Interviewer: The target is the addiction module toxin RelE from the Microgenomates group: MLKIKRKGTFNTQYRNLTQESPESIGVIDSQVRLFAKNPKDTRVKNHLLKRKLKGKWAFSITDDIRIVYEWQAKNTVRFLRIGPHTTAYKDKGLQSKT

The starting binder is a nanobody, numbered sequentially along its chain: QVQLVESGGGLVQAGGSLRLSCAASGFTFRRYVMAWFRRAPGKEREFVAAISSSGRNTFYTDSVKGRFTISRDHAKNTVSLQMNSLRPEDTAVYYCAAVDFSAEDLDLFNPSYWGQGTRVTVSA

Computed backbone of the complex, before any changes:
């Protein structure tokens, strides 16, 4: 359904997460597919972010783990970050350097 | 170029066993988590098993736990899935995957990054 592009930061975070927690691979795969079919599916808890992350979105993998993304086009999103909600939001709004 | 080639599928009666193999090339195999997924006819793919880069940690979906064993061989760059006590609901095309988003702008649920799969049919 949606085309998904990925930022290099997301790829690094996904690799690290799955190395540390191989059990997460299946739930990430299933939740990303739910999101790609219908971003309004209530199971992914998709929502617009505010304040420092204004204009970005997030949806849930687990109760704690989020994917932060942005729209690139009508049917295209770019995944920016994945991880615990404190870590997933950190580099987008709180750190303006590096 | 990453290449993953699955083999070892076939037709087997319920209760039987099969051993799937996946040959990997084009990347530093020992650095990646490897996984098996499967897709039954008319269904979406589902996670089956994963093995950490070191080979020390494994994880299985509940429906195969105790019946399937994932393993890897760093010298041969292969990952295997030993499937015992097979049931008709295990009938699917089985895919080997390297867990990585580093390829082109393909999504992780698009199998163009994965092998062509190997078919397993379990007759009642």
């Amino acid at each position: 359904m949606l085309k998904i592009k990925r930022k290099g930061t997301f790829n690094t975070q996904y690799r690290n997460l799955t190395q540390e927690s191989p059990e997460s691979i299946g739930v990430i795969d299933s939740q990303v597919r739910l999101f790609a079919k219908n971003p309004k599916d209530t199971r992914v808890k998709n929502h617009l972010l505010k304040r420092k992350l204004k204009g970005k979105w997030a949806f849930s993998i687990t109760d704690d783990i989020r994917i932060v993304y942005e729209w690139q086009a009508k049917n295209t999103v770019r995944f920016l970050r994945i991880g615990p909600h404190t870590t997933a939001y950190k580099d987008k709004g709180l750190q303006s350097k590096t | 170029q990453v290449q993953l080639v699955e083999s070892g599928g076939g037709l087997v009666q319920a209760g039987g066993s099969l051993r799937l193999s996946c040959a990997a090339s084009g990347f530093t195999f020992r650095r990646y988590v490897m996984a098996w997924f499967r897709r039954a006819p008319g269904k979406e793919r589902e996670f089956v098993a994963a093995i950490s880069s070191s080979g020390r940690n494994t994880f299985y979906t509940d429906s195969v736990k105790g019946r399937f064993t994932i393993s890897r061989d760093h010298a041969k760059n292969t990952v295997s899935l030993q499937m015992n006590s097979l049931r008709p609901e295990d009938t699917a095309v089985y895919y080997c995957a390297a867990v990585d988003f580093s390829a082109e702008d393909l999504d992780l649920f698009n199998p163009s990054y994965w092998g062509q799969g190997t078919r397993v049919t379990v007759s009642a």

Designer: Every structure and binding effect here is predicted, and none is measured.

Interviewer: Does the binder hold on more tightly with F to D at position 101, A to E at 103 and D to Y at 107?

Designer: Seemingly not; its predicted grip loosens. In the starting binder's CDR3 loop, F101 rests against target R6 and Y14, A103 grazes R6, and D107 meets target I4. The mutant has no reliable pose, so blaming the lost ring is only an inference.

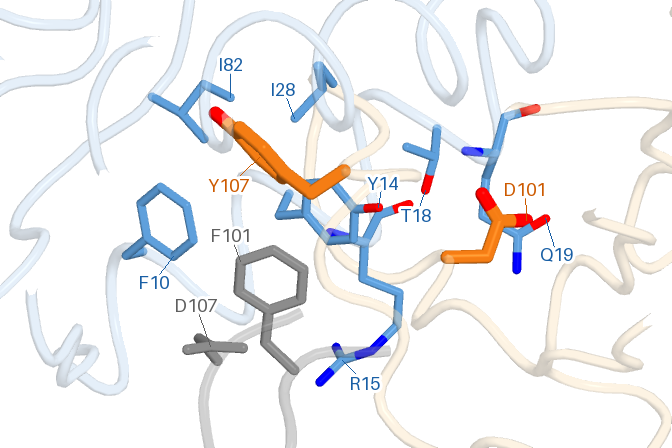
D to Y at 107 and F to D at 101, with old side chains gray, new ones orange, and target residues including Y14 and R15 blue. Throughout, dashed lines are the polar contacts of just the one model drawn; only those that persist from model to model count as bonds in the text.

Interviewer: True or false: with R to G at position 31, F to R at 59 and F to W at 101, it no longer binds as well.

Designer: True, it is predicted to bind less well. Binder F59 originally lies against target E23. Arginine might pair with that acid, but no dependable structure supports this.

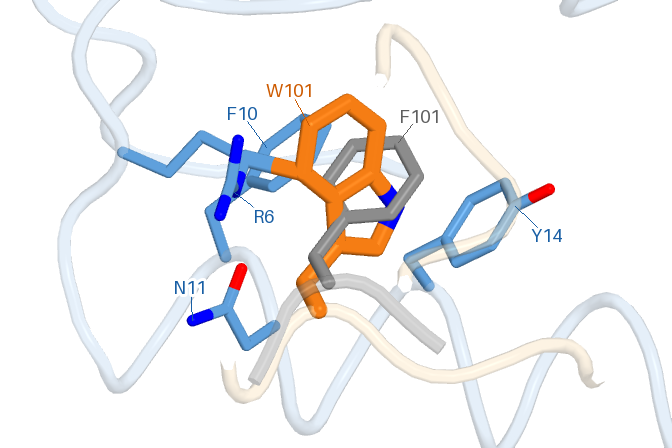
F to W at 101, with target R6 and Y14.

Interviewer: Would V to H at position 99 and L to D at 106 hurt how it sticks?

Designer: Yes, that's predicted to hurt. Binder V99 nestles among target Y14, T18 and I25, where a larger, polar histidine may fit poorly. Binder L106 only brushes target R6.

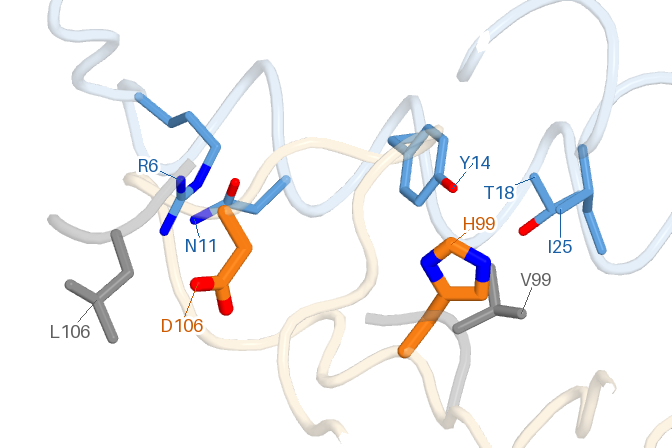
V to H at 99 and L to D at 106, with target R6, Y14 and I25.

Interviewer: Do V to A at position 99, F to D at 101 and D to E at 105 make a better binder?

Designer: No, a worse one, by prediction. Two hydrophobic side chains touching target Y14 shrink or become charged, plausibly costing packing. Binder D105 has no steady contact to lose.

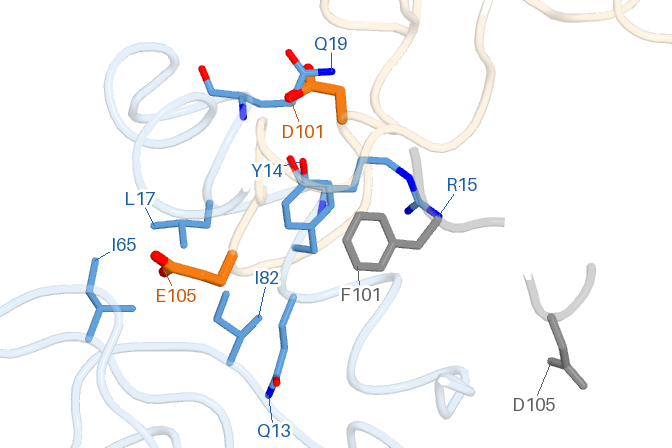
D to E at 105 and F to D at 101, with target Y14 and R15.

Interviewer: Do V to T at position 99 and F to H at 101 hurt binding?

Designer: Yes, they hurt computed binding, so the start remains the running best. Both roughly preserve shape while adding polarity near target Y14, suggesting that shape alone is insufficient.

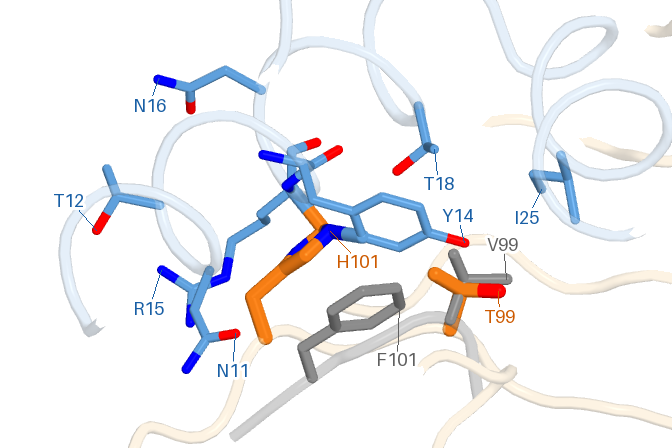
V to T at 99 and F to H at 101, with target Y14, T18 and I25.

Interviewer: Do D to Y at position 100 and L to N at 106 disrupt association?

Designer: No, predicted association is promoted, and both carry forward. Binder position 100 trades a salt bridge with target R15 for packing against N11, Y14 and R15. Binder N106 only skims target I4 and K5, while binder F101 loses its backbone hydrogen bond to target R6. The broad tyrosine ring may outweigh those losses.

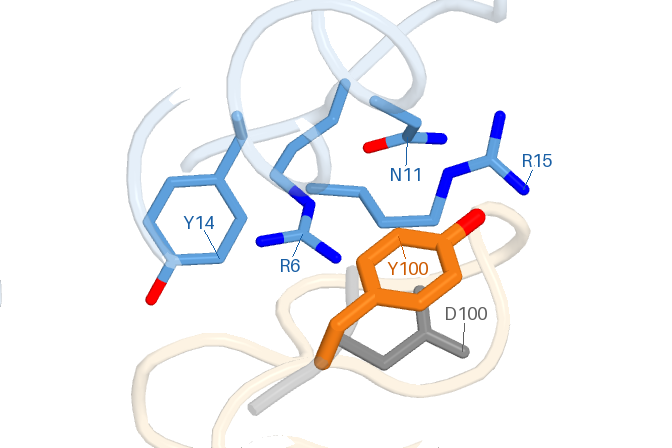
D to Y at 100, with target N11, Y14 and R15.

Interviewer: Does the mutant with A to F at position 50 and Y to Q at 100 hold on more tightly?

Designer: Seemingly not; its modelled grip loosens sharply. The ring at 100 is gone, and phenylalanine may crowd target P22 and I25, which binder A50 just reaches.

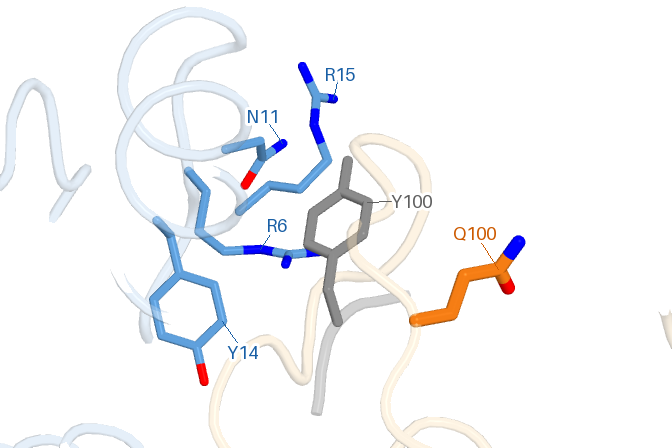
Y to Q at 100, with target N11, Y14 and R15.

Interviewer: True or false: with V to A at position 99 and Y to L at 100, it no longer binds as well as the running best.

Designer: True, expected binding falls. Both original side chains press against target Y14. Their replacements are hydrophobic but smaller, so they probably cover less of that helix.

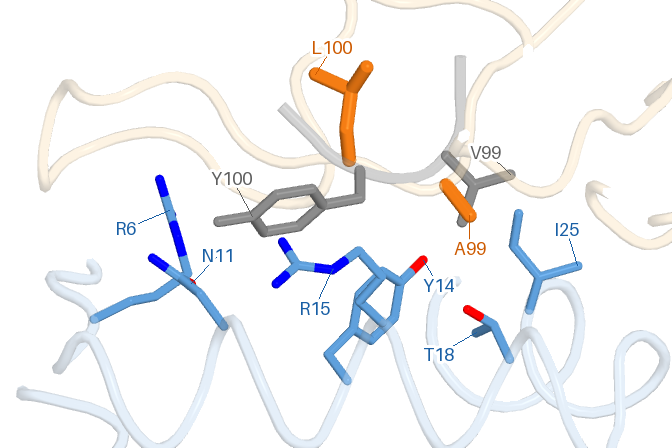
V to A at 99 and Y to L at 100, with target Y14, R15 and T18.

Interviewer: Would V to I at position 33 and D to S at 107 hurt how it sticks?

Designer: Yes, it's predicted to hurt badly. Binder V33, in CDR1, sits against target T18 and Q19, while binder D107 hardly reaches target R6. Crowding at 33 is possible, but the contacts don't explain so large a loss.

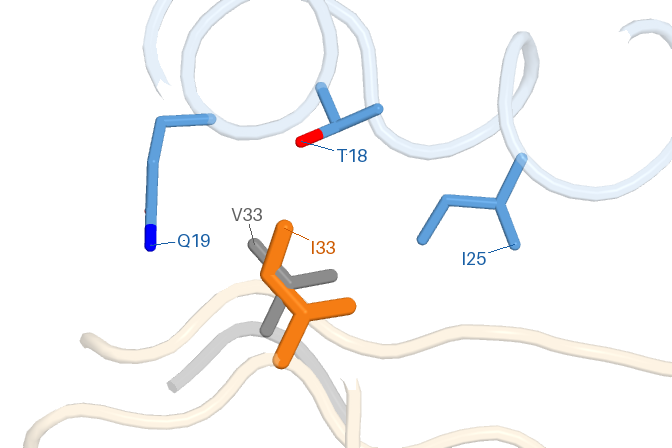
V to I at 33, with target T18 and Q19.

Interviewer: Do F to W at position 59 and L to P at 108 make a better binder?

Designer: No, a far worse one in the predictions. Binder F59 covers target P22 and E23, and binder L108 contacts target R6 and V32. Tryptophan may be too bulky, or proline may distort CDR3.

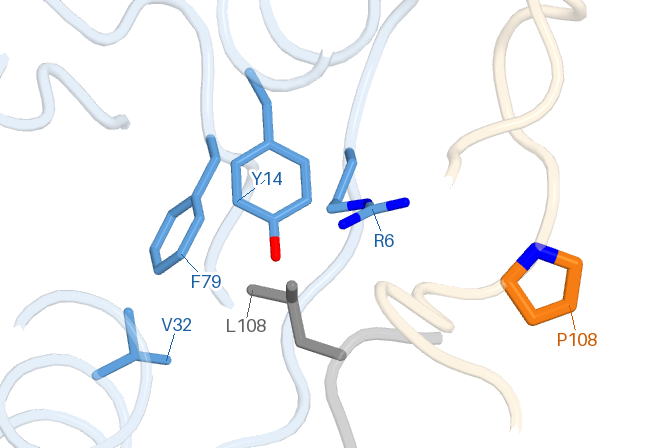
L to P at 108, with target R6 and V32.

Interviewer: Do R to W at position 31 and V to L at 33 hurt binding?

Designer: Yes, computed binding suffers greatly. Binder R31 makes a backbone hydrogen bond to target Q19, which binder V33 also touches. Extra bulk could displace CDR1, though no trustworthy pose shows it.

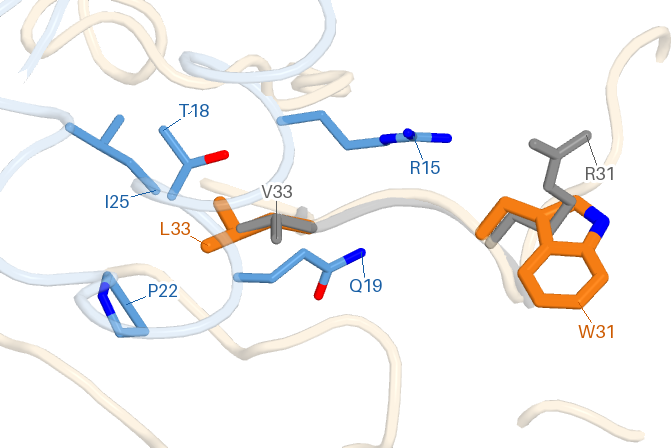
R to W at 31 and V to L at 33, with target R15, T18 and Q19.

Interviewer: Do V to A at position 99 and D to S at 107 disrupt association?

Designer: Yes, modelled association is severely disrupted. Alanine probably leaves a gap among target Y14, T18 and I25. However, both mutants with serine at 107 fare very poorly, so the binder's aspartate may matter more than its faint contact suggests.

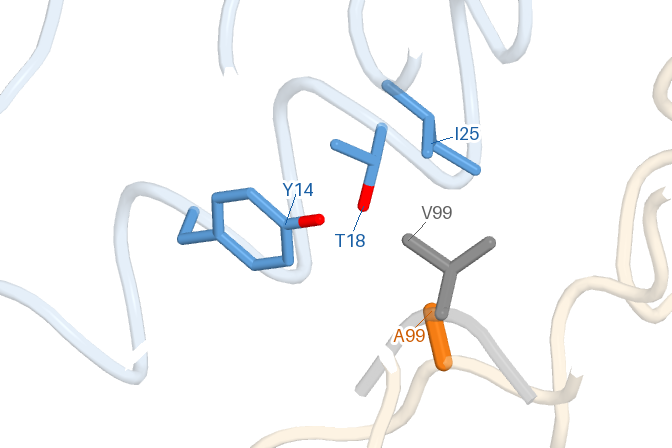
V to A at 99, with target Y14, T18 and I25.

Interviewer: Does it hold on more tightly with F to N at position 59, V to Y at 99 and A to T at 103?

Designer: Seemingly not; the predicted grip is much looser. Asparagine removes the ring against target P22 and E23, and tyrosine may overfill the valine's niche. Binder A103 has only glancing contacts.

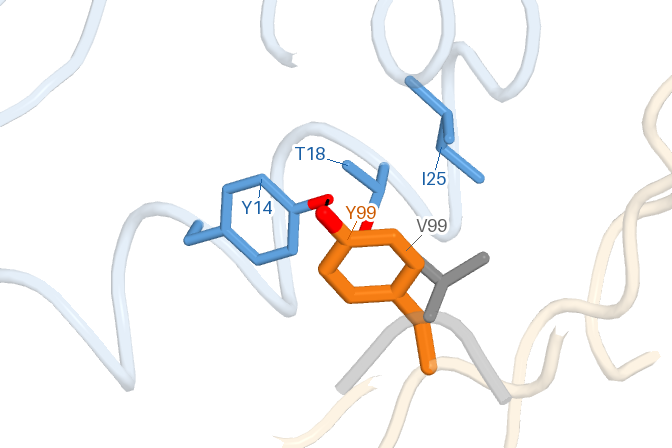
V to Y at 99, with target Y14, T18 and I25.

Interviewer: True or false: with R to I at position 31, N to R at 57 and F to L at 101, it no longer binds as well as the running best.

Designer: False; it is expected to bind better, and all three stay. In CDR2, binder N57 leans on target P22, whereas R57 forms a salt bridge with target E20 and hydrogen-bonds to its backbone. Binder I31 keeps the backbone bond to target Q19 while removing a positive charge near target R15. Either could help. Binder L101 merely grazes target R6, like the phenylalanine it replaces, and binder V99 loses a backbone bond to target Y14.

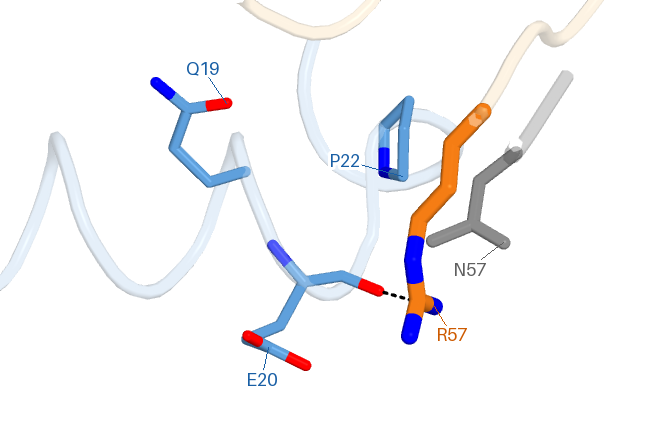
N to R at 57, with target E20 and P22.

Interviewer: Would S to Y at position 52 and S to T at 53 hurt how it sticks?

Designer: Yes, it's predicted to hurt a great deal. Binder S53 hydrogen-bonds to target Q19 through both backbone and side chain, with binder S52 alongside. Larger residues may spoil that close approach.

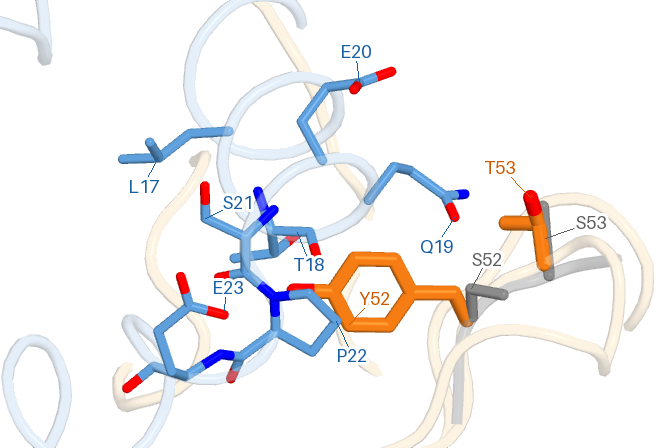
S to Y at 52 and S to T at 53, with target Q19 and E20.

Interviewer: Do L to H at position 108 and P to L at 111 make a better binder?

Designer: Yes, the predictions say so, and both are kept. Binder L108 by now scarcely touches target Y14, whereas H108 lies against target K3 and bonds backbone to backbone with I4. Binder P111 has no steady contact, but L111 settles among target F10, Y14, V32 and F79 and makes a backbone hydrogen bond to R6. Burying that hydrophobic patch plausibly helps, although binder Y100 loses its packing against target N11.

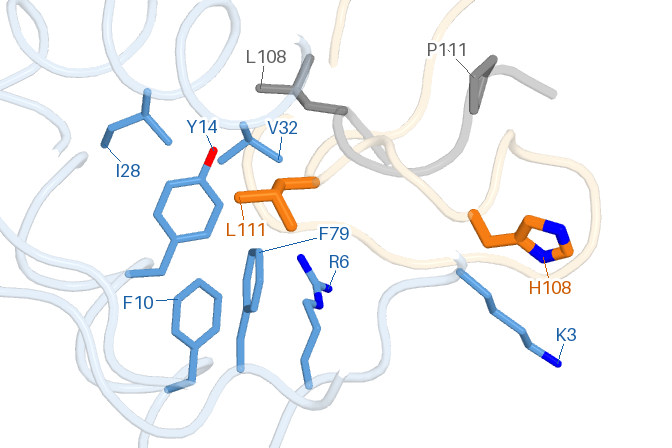
L to H at 108 and P to L at 111, with target K3, F10, Y14, V32 and F79.

Interviewer: Which design ranks highest overall?

Designer: That last mutant, predicted to bind far better than the start, with a confidently modelled interface. It carries I31, R57, Y100, L101, N106, H108 and L111: QVQLVESGGGLVQAGGSLRLSCAASGFTFRIYVMAWFRRAPGKEREFVAAISSSGRRTFYTDSVKGRFTISRDHAKNTVSLQMNSLRPEDTAVYYCAAVYLSAEDNDHFNLSYWGQGTRVTVSA

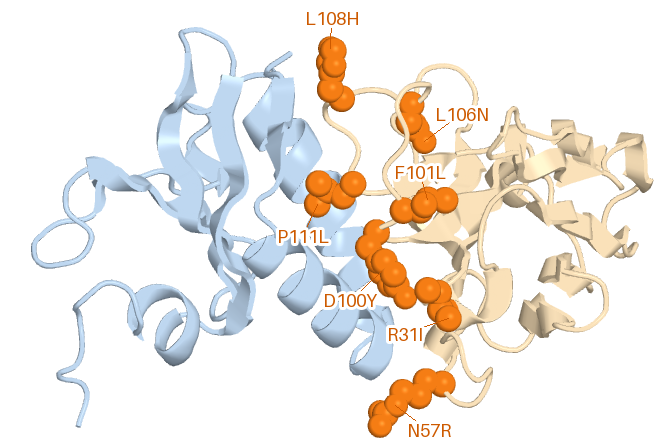
The whole final complex, with the target pale blue, the binder pale orange and side chains that differ from the start as orange spheres.

Interviewer: What does this target want from a binder?

Designer: The mutations come in groups, so individual preferences are inferences. The predictions favor hydrophobic cover around target Y14, using a compact valine at binder position 99, an aromatic ring at 100 and leucine at 111, with binder H108 along the target's strand. They also favor an uncharged residue at 31, arginine at 57 near target E20, and phenylalanine at 59 over target P22.

The binder's unchanged F37 and F47 cover target I25, its F109 meets target R33 and A36, and its E44 and R45 form salt bridges with that helix, though no mutant probes these.

The predictions argue against resizing binder V99 or making it polar, putting serine at 107 or proline at 108, and enlarging binder V33, S52 or S53 around target Q19.